Interviewer: The starting design is an antibody Fv against Prp, a ribosomal processing cysteine protease from Bacillota.

Target: MIQVTITYNNDKINSFKVTGHAGYAEQGEDIYCAGVSAITQTALIGLIKHLPVEPIYKIENGFLECNLPVNLVKEDIEKAQIILSTMELGLISLQDSYSDYVEVVIRRCNND

Starting design: VH: QVQLVQSGAEVKKPGSSVKVSCKASGYTLSRYRTHWVRQAPGQGLEWMGWIFIRKDEIQYNEKFKGRVTITADKSTSTAYMELSSLRSEDTAVYYCARLLAKDSYWGQGTTVTVSS VL: DIQMTQSPSSLSASVGDRVTITCKASQNILLLLAWYQQKPGKAPKSLISSLHKLQSGVPSRFSGSGSGTDFTLTISSLQPEDFATYFCQQNYSSRPTFGQGTKVEIK

Predicted structure:
């Protein structure tokens, strides 16, 4: 089971985390792992390219974590939301196709 | 302006320890990983570890396991690297760095010489 | 660890020459690779950051290309101040790794 956790802060996506990639050595299991990796890593590249301050990210075998930088101005928050909401939609579509293997978890935090 | 300023050169005997400081300015130290990288004379760059204060995370290169300790002090915006049980092969220039995808900043380096 | 292999380990060139240095990653690192210049006794200087971004104050004769596993640093017309050692570094993993370096010398 690959889990993608998307965390909202004040109704805006603030971070995402991918876990459960490690240990897939069997044929056929790589397709949904590749799909999750392509969608999430494309979002990461988009954030790096288009934001003036890059996100804080960590990539390891079977693990990706990405947090938006603090103190983005409104214009850059909006750019990030376009990228991240597009990522979320792609992941939900993937979950619908591979529900036994991919789970998208939404968490909402409204802390100042 | 982002700047990393390291403590001065050190001459040490085998078996002793060295602690190198790295003072950051122009950014909030706790919001980024601070890396430690060394370079022996005529050699390439060797990663030693990083500290990330905001997440309370530290990673070490296993080559140095048990000999390297990385710490930081938020109030002084200073990171530290301590290497114990020094050997002659630990003679190197030690750098602190902020290594991001879009930019990087390096300290000026601290020469540590280990000789009897 | 992601191994970064540079080629060549050294080269000799004349002022005005086009210089090409390659870096190969042991796995796909997307476009998350940086190039540094280092002169003796100095800290590494960033030339090109990830996504082949030319750093501020770096002359336009320096460029990066490639993606995935195979990357190239090009100096279009070598200048006297460009005689130095050049390193690649991957920014993909939280544990950075470096190429072994390429020394560019006067022919």
């Amino acid at each position: 089971m690959i889990q993608v956790t998307i965390t909202y802060n004040n109704d805006k996506i603030n971070s995402f985390k991918v876990t459960g990639h490690a240990g897939y050595a069997e044929q056929g299991e790589d397709i949904y792992c590749a799909g999750v990796s392509a969608i999430t890593q494309t979002a990461l590249i988009g954030l790096i390219k288009h934001l003036p301050v890059e996100p804080i990210y960590k990539i390891e075998n079977g693990f990706l974590e990405c947090n938006l930088p603090v103190n983005l101005v409104k214009e850059d928050i909006e750019k990030a939301q376009i990228i991240l909401s597009t990522m979320e939609l792609g992941l939900i579509s993937l979950q619908d196709s591979y529900s036994d293997y991919v789970e998208v978890v939404i968490r909402r935090c409204n802390n100042d | 302006q982002v700047q990393l300023v390291q403590s001065g050169a050190e001459v040490k005997k085998p078996g002793s320890s060295v602690k190198v400081s790295c003072k950051a300015s122009g950014y909030t130290l706790s919001r980024y990983r601070t890396h430690w990288v060394r370079q022996a004379p005529g050699q390439g760059l060797e990663w030693m570890g990083w500290i990330f204060i905001r997440k309370d995370e530290i990673q070490y290169n296993e080559k140095f396991k048990g000999r390297v300790t990385i710490t930081a002090d938020k109030s002084t915006s200073t990171a530290y690297m301590e290497l114990s049980s020094l050997r002659s092969e630990d003679t190197a220039v030690y750098y602190c760095a902020r290594l991001l995808a879009k930019d990087s900043y390096w300290g000026q380096g601290t020469t540590v010489t280990v000789s009897s | 660890d992601i191994q970064m292999t540079q080629s060549p380990s050294s080269l000799s060139a004349s002022v005005g020459d086009r210089v090409t240095i390659t870096c190969k990653a042991s796995q796909n690192i997307l476009l998350l690779l940086a190039w540094y210049q280092q002169k003796p006794g100095k800290a590494p200087k960033s030339l090109i950051s990830s996504l082949h971004k030319l750093q501020s104050g770096v002359p336009s004769r320096f460029s990066g290309s490639g993606s995935g596993t195979d990357f190239t640093l090009t100096i279009s017309s070598l200048q006297p101040e460009d005689f130095a050692t050049y390193f690649c570094q991957q920014n993909y993993s939280s544990r950075p790794t470096f190429g072994q370096g390429t020394k560019v010398e006067i022919k």

With each chain numbered sequentially, how does it sit?

Designer: Every structure and effect on binding here is computed, not measured. The light chain lies against a target helix at Q41, I45 and K49. The heavy loops cover the target's strand around I56 to K58 and the loop before it, while heavy K55 and E57 form salt bridges with target E65 and K58, respectively.

Interviewer: Is heavy K102G + light L32P + light S93T harmful or helpful?

Designer: Very harmful, the prediction suggests, with no reliable pose. Glycine removes the CDR-H3 lysine side chain that hydrogen-bonds to the backbone of target I48 and L51. Proline could distort CDR-L1 where leucine meets target I45, while light S93 only grazes target I59. The blame can't be divided.

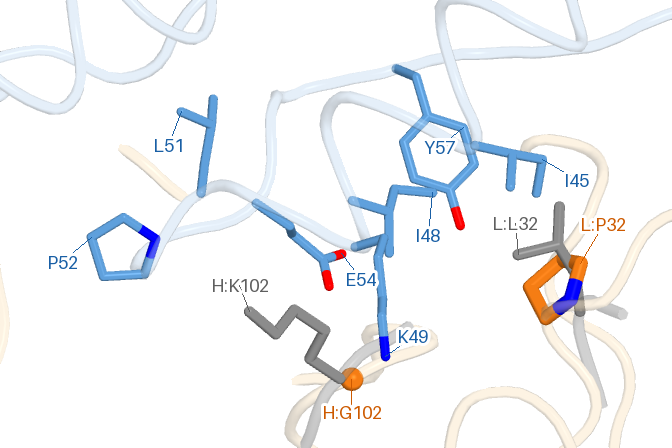
Heavy K102G and light L32P overlaid on the earlier pose near target I45, I48 and L51, with old side chains gray, new ones orange and target residues blue. Here and below, any dashes link polar atoms that lie close in one sampled model; the text counts only contacts that most of the models share.

Interviewer: How does heavy R54Y + light Y92W + light S94Y alter the interaction?

Designer: The predicted interaction is greatly diminished, and the pose becomes uncertain. Heavy R54 has no stable contact to lose, but light Y92, in CDR-L3, hydrogen-bonds to target Q41. Losing its hydroxyl or crowding that loop with larger rings could be responsible.

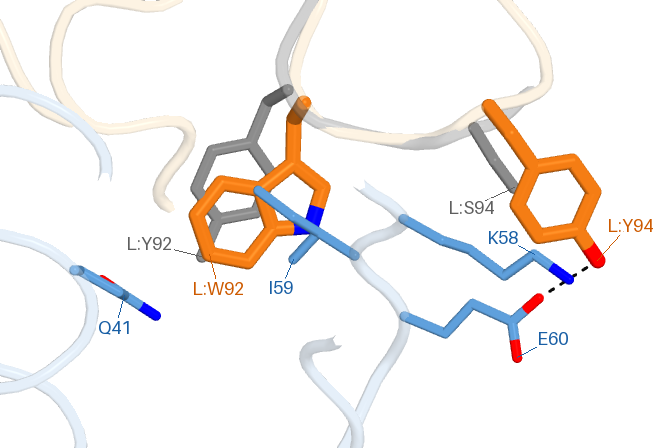
Light Y92W and S94Y beside target Q41, K58, I59 and E60.

Interviewer: Is binding preserved in heavy R31D + heavy L100T + light S94W?

Designer: Yes, essentially preserved in the model. Tryptophan turns a glancing contact into packing against target K58 and E60, and threonine still meets target E54. Aspartate largely lets go of target V70, which heavy R54 picks up. Gains and losses may cancel, and the starting design remains the current lead.

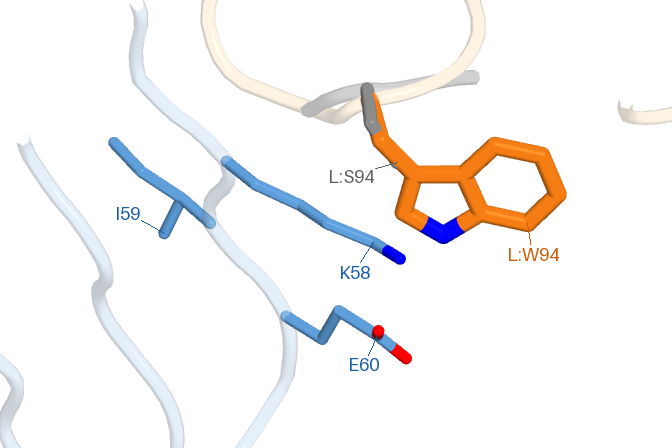
Light S94W beside target K58, I59 and E60.

Interviewer: Is heavy Y32S predicted to be the better binder?

Designer: No, predicted far worse, without a dependable pose. This CDR-H1 tyrosine rests against target I56, and serine is probably too small and polar to cover that hydrophobic side chain.

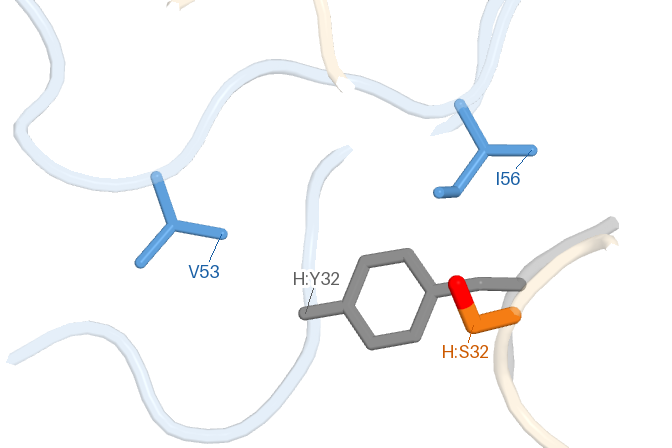
Heavy Y32S overlaid on the earlier pose near target V53 and I56.

Interviewer: Does light L51H make it bind better?

Designer: No, it's expected to bind far worse, and no convincing pose emerges. The CDR-L2 leucine lies against I45 and K49 on the target helix. A polar ring seems a poor match for isoleucine and the greasy stem of a lysine.

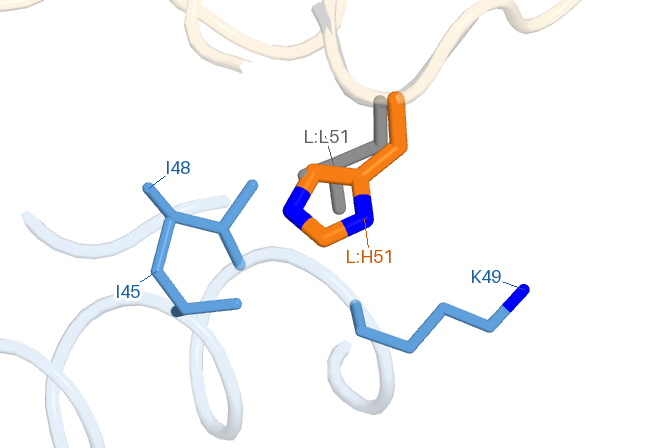
Light L51H overlaid on the earlier pose near target I45, I48 and K49.

Interviewer: How does heavy R33Y affect the thermodynamic favourability of binding?

Designer: It goes up, by prediction. This CDR-H1 position trades a hydrogen bond to the backbone of target Y57 for packing against target I56 and K58. A ring plausibly suits that surface, and it removes a positive charge near the lysine. Light S94 also gains a backbone hydrogen bond with target I59. This mutant becomes the current lead.

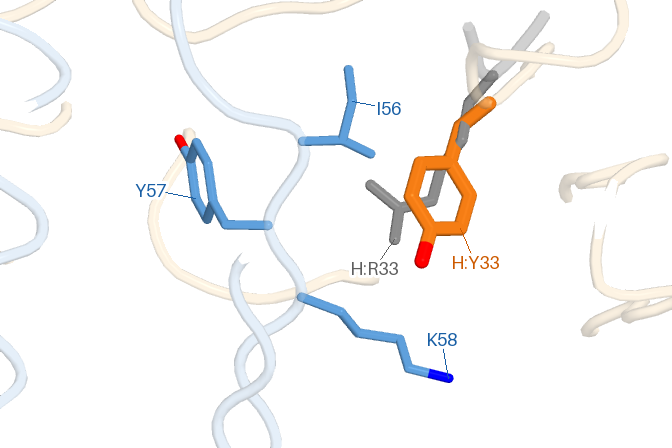
Heavy R33Y beside target I56, Y57 and K58.

Interviewer: On that background, is light Y92R harmful or helpful?

Designer: Harmful, apparently, in the model. Arginine still reaches target I59 but loses both the hydrogen bond and the packing with target Q41. Heavy Y33 also slips off target I56, and light S94 loses its backbone bond, suggesting a wider shift.

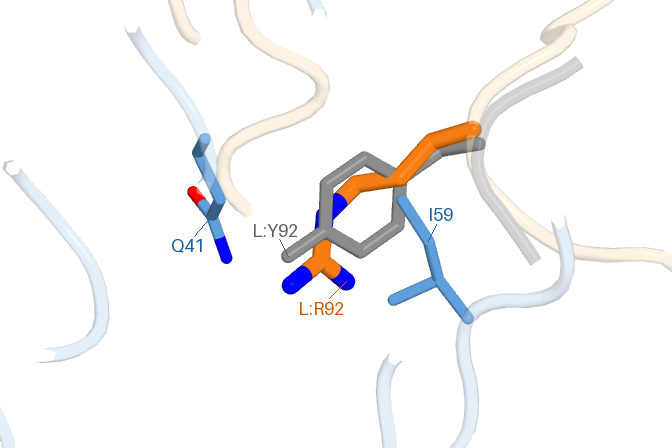
Light Y92R beside target Q41 and I59.

Interviewer: What does light Y92F do to the interaction?

Designer: It's sharply diminished in the prediction, with no trustworthy pose. Only the hydroxyl is removed, which points to the bond with target Q41 as important. The contacts don't explain why this costs more than arginine.

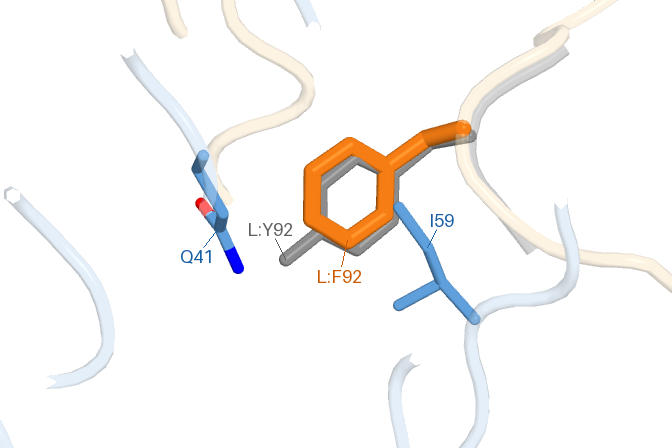
Light Y92F overlaid on the earlier pose near target Q41 and I59.

Interviewer: Does light Y92A preserve binding?

Designer: No, predicted binding is reduced. Alanine loses target Q41 and only brushes I59, and heavy Y33 again leaves target I56. Tyrosine seems to suit this spot by supplying both a ring and a polar tip.

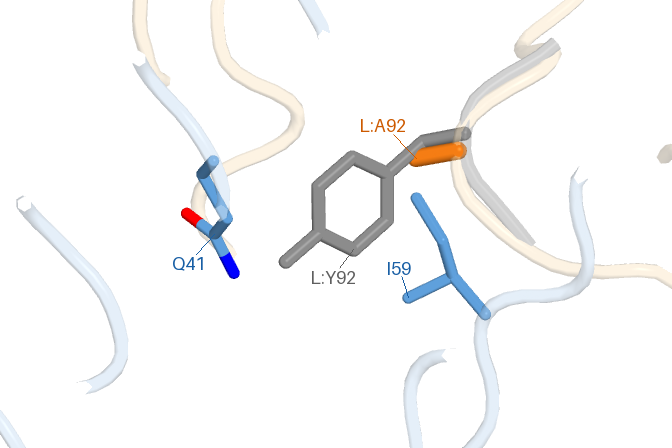
Light Y92A beside target Q41 and I59.

Interviewer: Is heavy A101K predicted to beat the current lead?

Designer: No, predicted far worse. Lysine keeps this CDR-H3 alanine's contacts with target I48 and Y57 and its backbone bond to E54. It even adds packing against target E54 and a hydrogen bond to Y57, though heavy Y33 loses target I56. The contacts hardly explain so large a drop, but burying a long, charged side chain here may be costly.

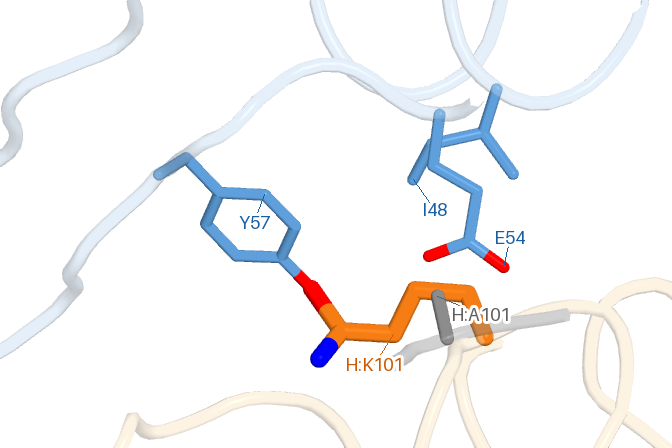
Heavy A101K beside target I48, E54 and Y57.

Interviewer: Does heavy R31Q + light L30H + light S94T bind better?

Designer: No, it's modelled to bind worse. Histidine keeps the leucine's packing against target Q41 and I45 and adds a hydrogen bond to Q41. However, glutamine loses target V70, and threonine, though still bonded to the backbone of target I59, drops the bond light S94 makes to target E60 in the current lead. No single cause is isolated.

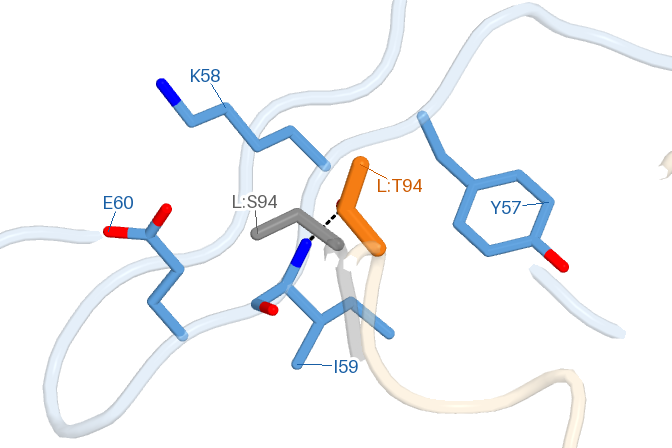
Light S94T beside target K58, I59 and E60.

Interviewer: What happens to the favourability of binding with heavy Y32F + heavy E57G + light L32F?

Designer: The computed favourability drops steeply. Heavy F32 keeps target I56, and light F32 extends from target I45 to L44, I48 and Y57. But glycine removes the CDR-H2 salt bridge to target K58, and heavy Y33 loses target I56. The missing bridge or a wedging effect of the light-chain ring could be responsible.

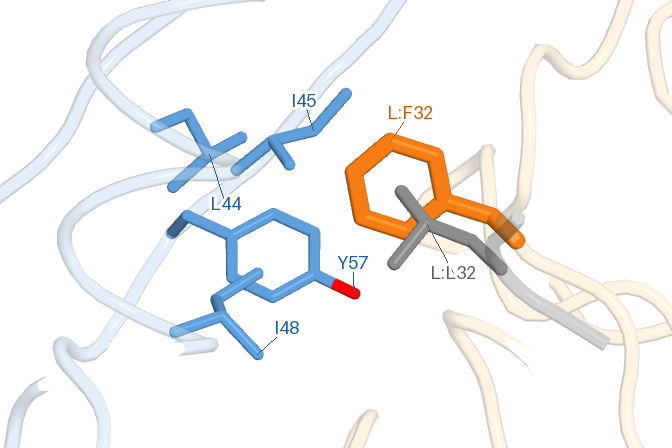
Light L32F beside target L44, I45, I48 and Y57.

Interviewer: Is heavy R54K harmful or helpful?

Designer: Neither, the prediction suggests. The CDR-H2 charge is conserved, and neither side chain holds a lasting contact with the target. The current lead stays.

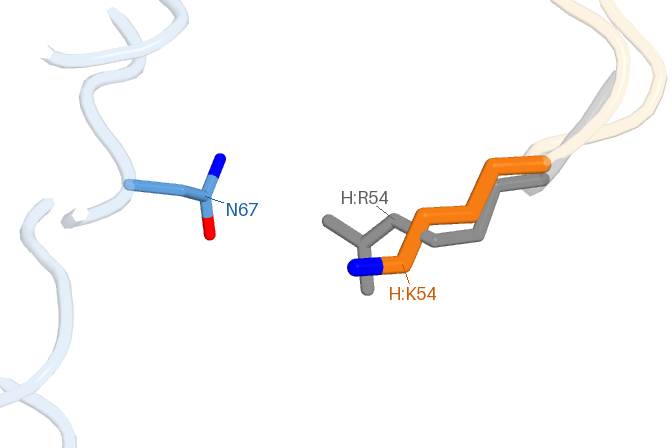
Heavy R54K near target N67.

Interviewer: How does light L30N + light L32Y + light L51K change the interaction?

Designer: It's predicted to be much weaker, with no settled pose. All three leucines touch target I45, so more polar replacements probably spoil a shared hydrophobic patch. Lysine would also bring a positive charge near target K49.

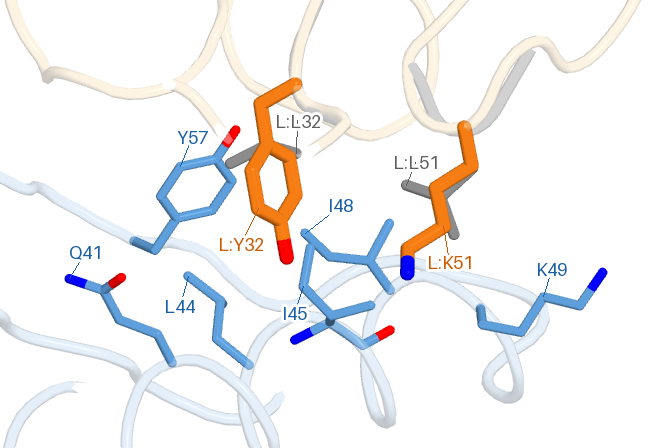
Light L32Y and L51K overlaid on the earlier pose near target I45, I48 and K49.

Interviewer: Is binding preserved in heavy R31Y + heavy F52L + heavy L100G?

Designer: Preserved and improved, as modelled. Tyrosine keeps the contact with target V70, while leucine and glycine only skim target I56 and E54, respectively. Heavy Y32 now reaches target V53, and heavy Y33 hydrogen-bonds to the backbone of target Y57. Less bulk may let CDR-H1 settle closer, although no substitution can take the credit alone. This becomes the current lead.

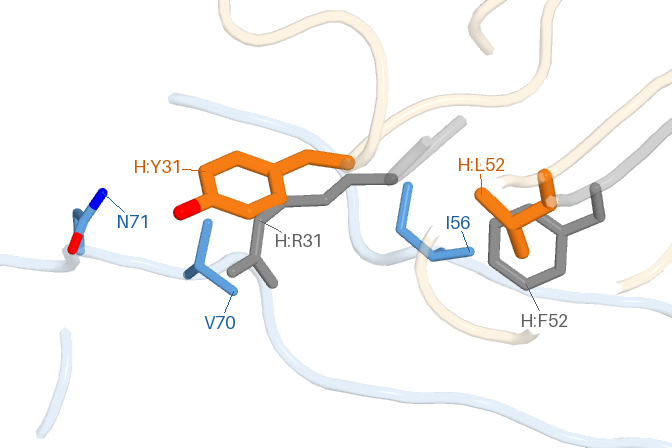
Heavy R31Y and F52L near target I56, V70 and N71.

Interviewer: Which design is best overall?

Designer: That one, carrying heavy R31Y + R33Y + F52L + L100G with the light chain unchanged. It's predicted to bind far better than the start, with a confidently modelled interface.

Final design: VH: QVQLVQSGAEVKKPGSSVKVSCKASGYTLSYYYTHWVRQAPGQGLEWMGWILIRKDEIQYNEKFKGRVTITADKSTSTAYMELSSLRSEDTAVYYCARLGAKDSYWGQGTTVTVSS VL: DIQMTQSPSSLSASVGDRVTITCKASQNILLLLAWYQQKPGKAPKSLISSLHKLQSGVPSRFSGSGSGTDFTLTISSLQPEDFATYFCQQNYSSRPTFGQGTKVEIK

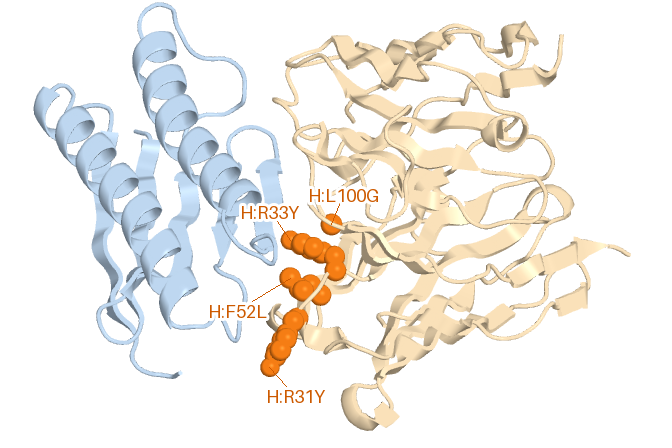
The whole final complex, with the target pale blue, the binder pale orange and side chains that differ from the start as orange spheres.

Interviewer: So what does this target want from a binder?

Designer: The predictions favor aromatic rings at heavy 32 and 33 over target I56, leucine at light 51 against the helix, and tyrosine at light 92, bonding to target Q41. They also favor a small residue at heavy 101, beside target I48 and Y57.

Evidence from combined substitutions is less direct, but supports tyrosine at heavy 31, leucines at light 30 and 32, heavy K102 reaching the target backbone, and heavy E57 pairing with target K58. Heavy 52 and 100 tolerate smaller side chains.

Avoid polar groups against target I45, a long charged residue at heavy 101, and losing the hydroxyl at light 92. Extra contacts alone don't ensure better predicted binding.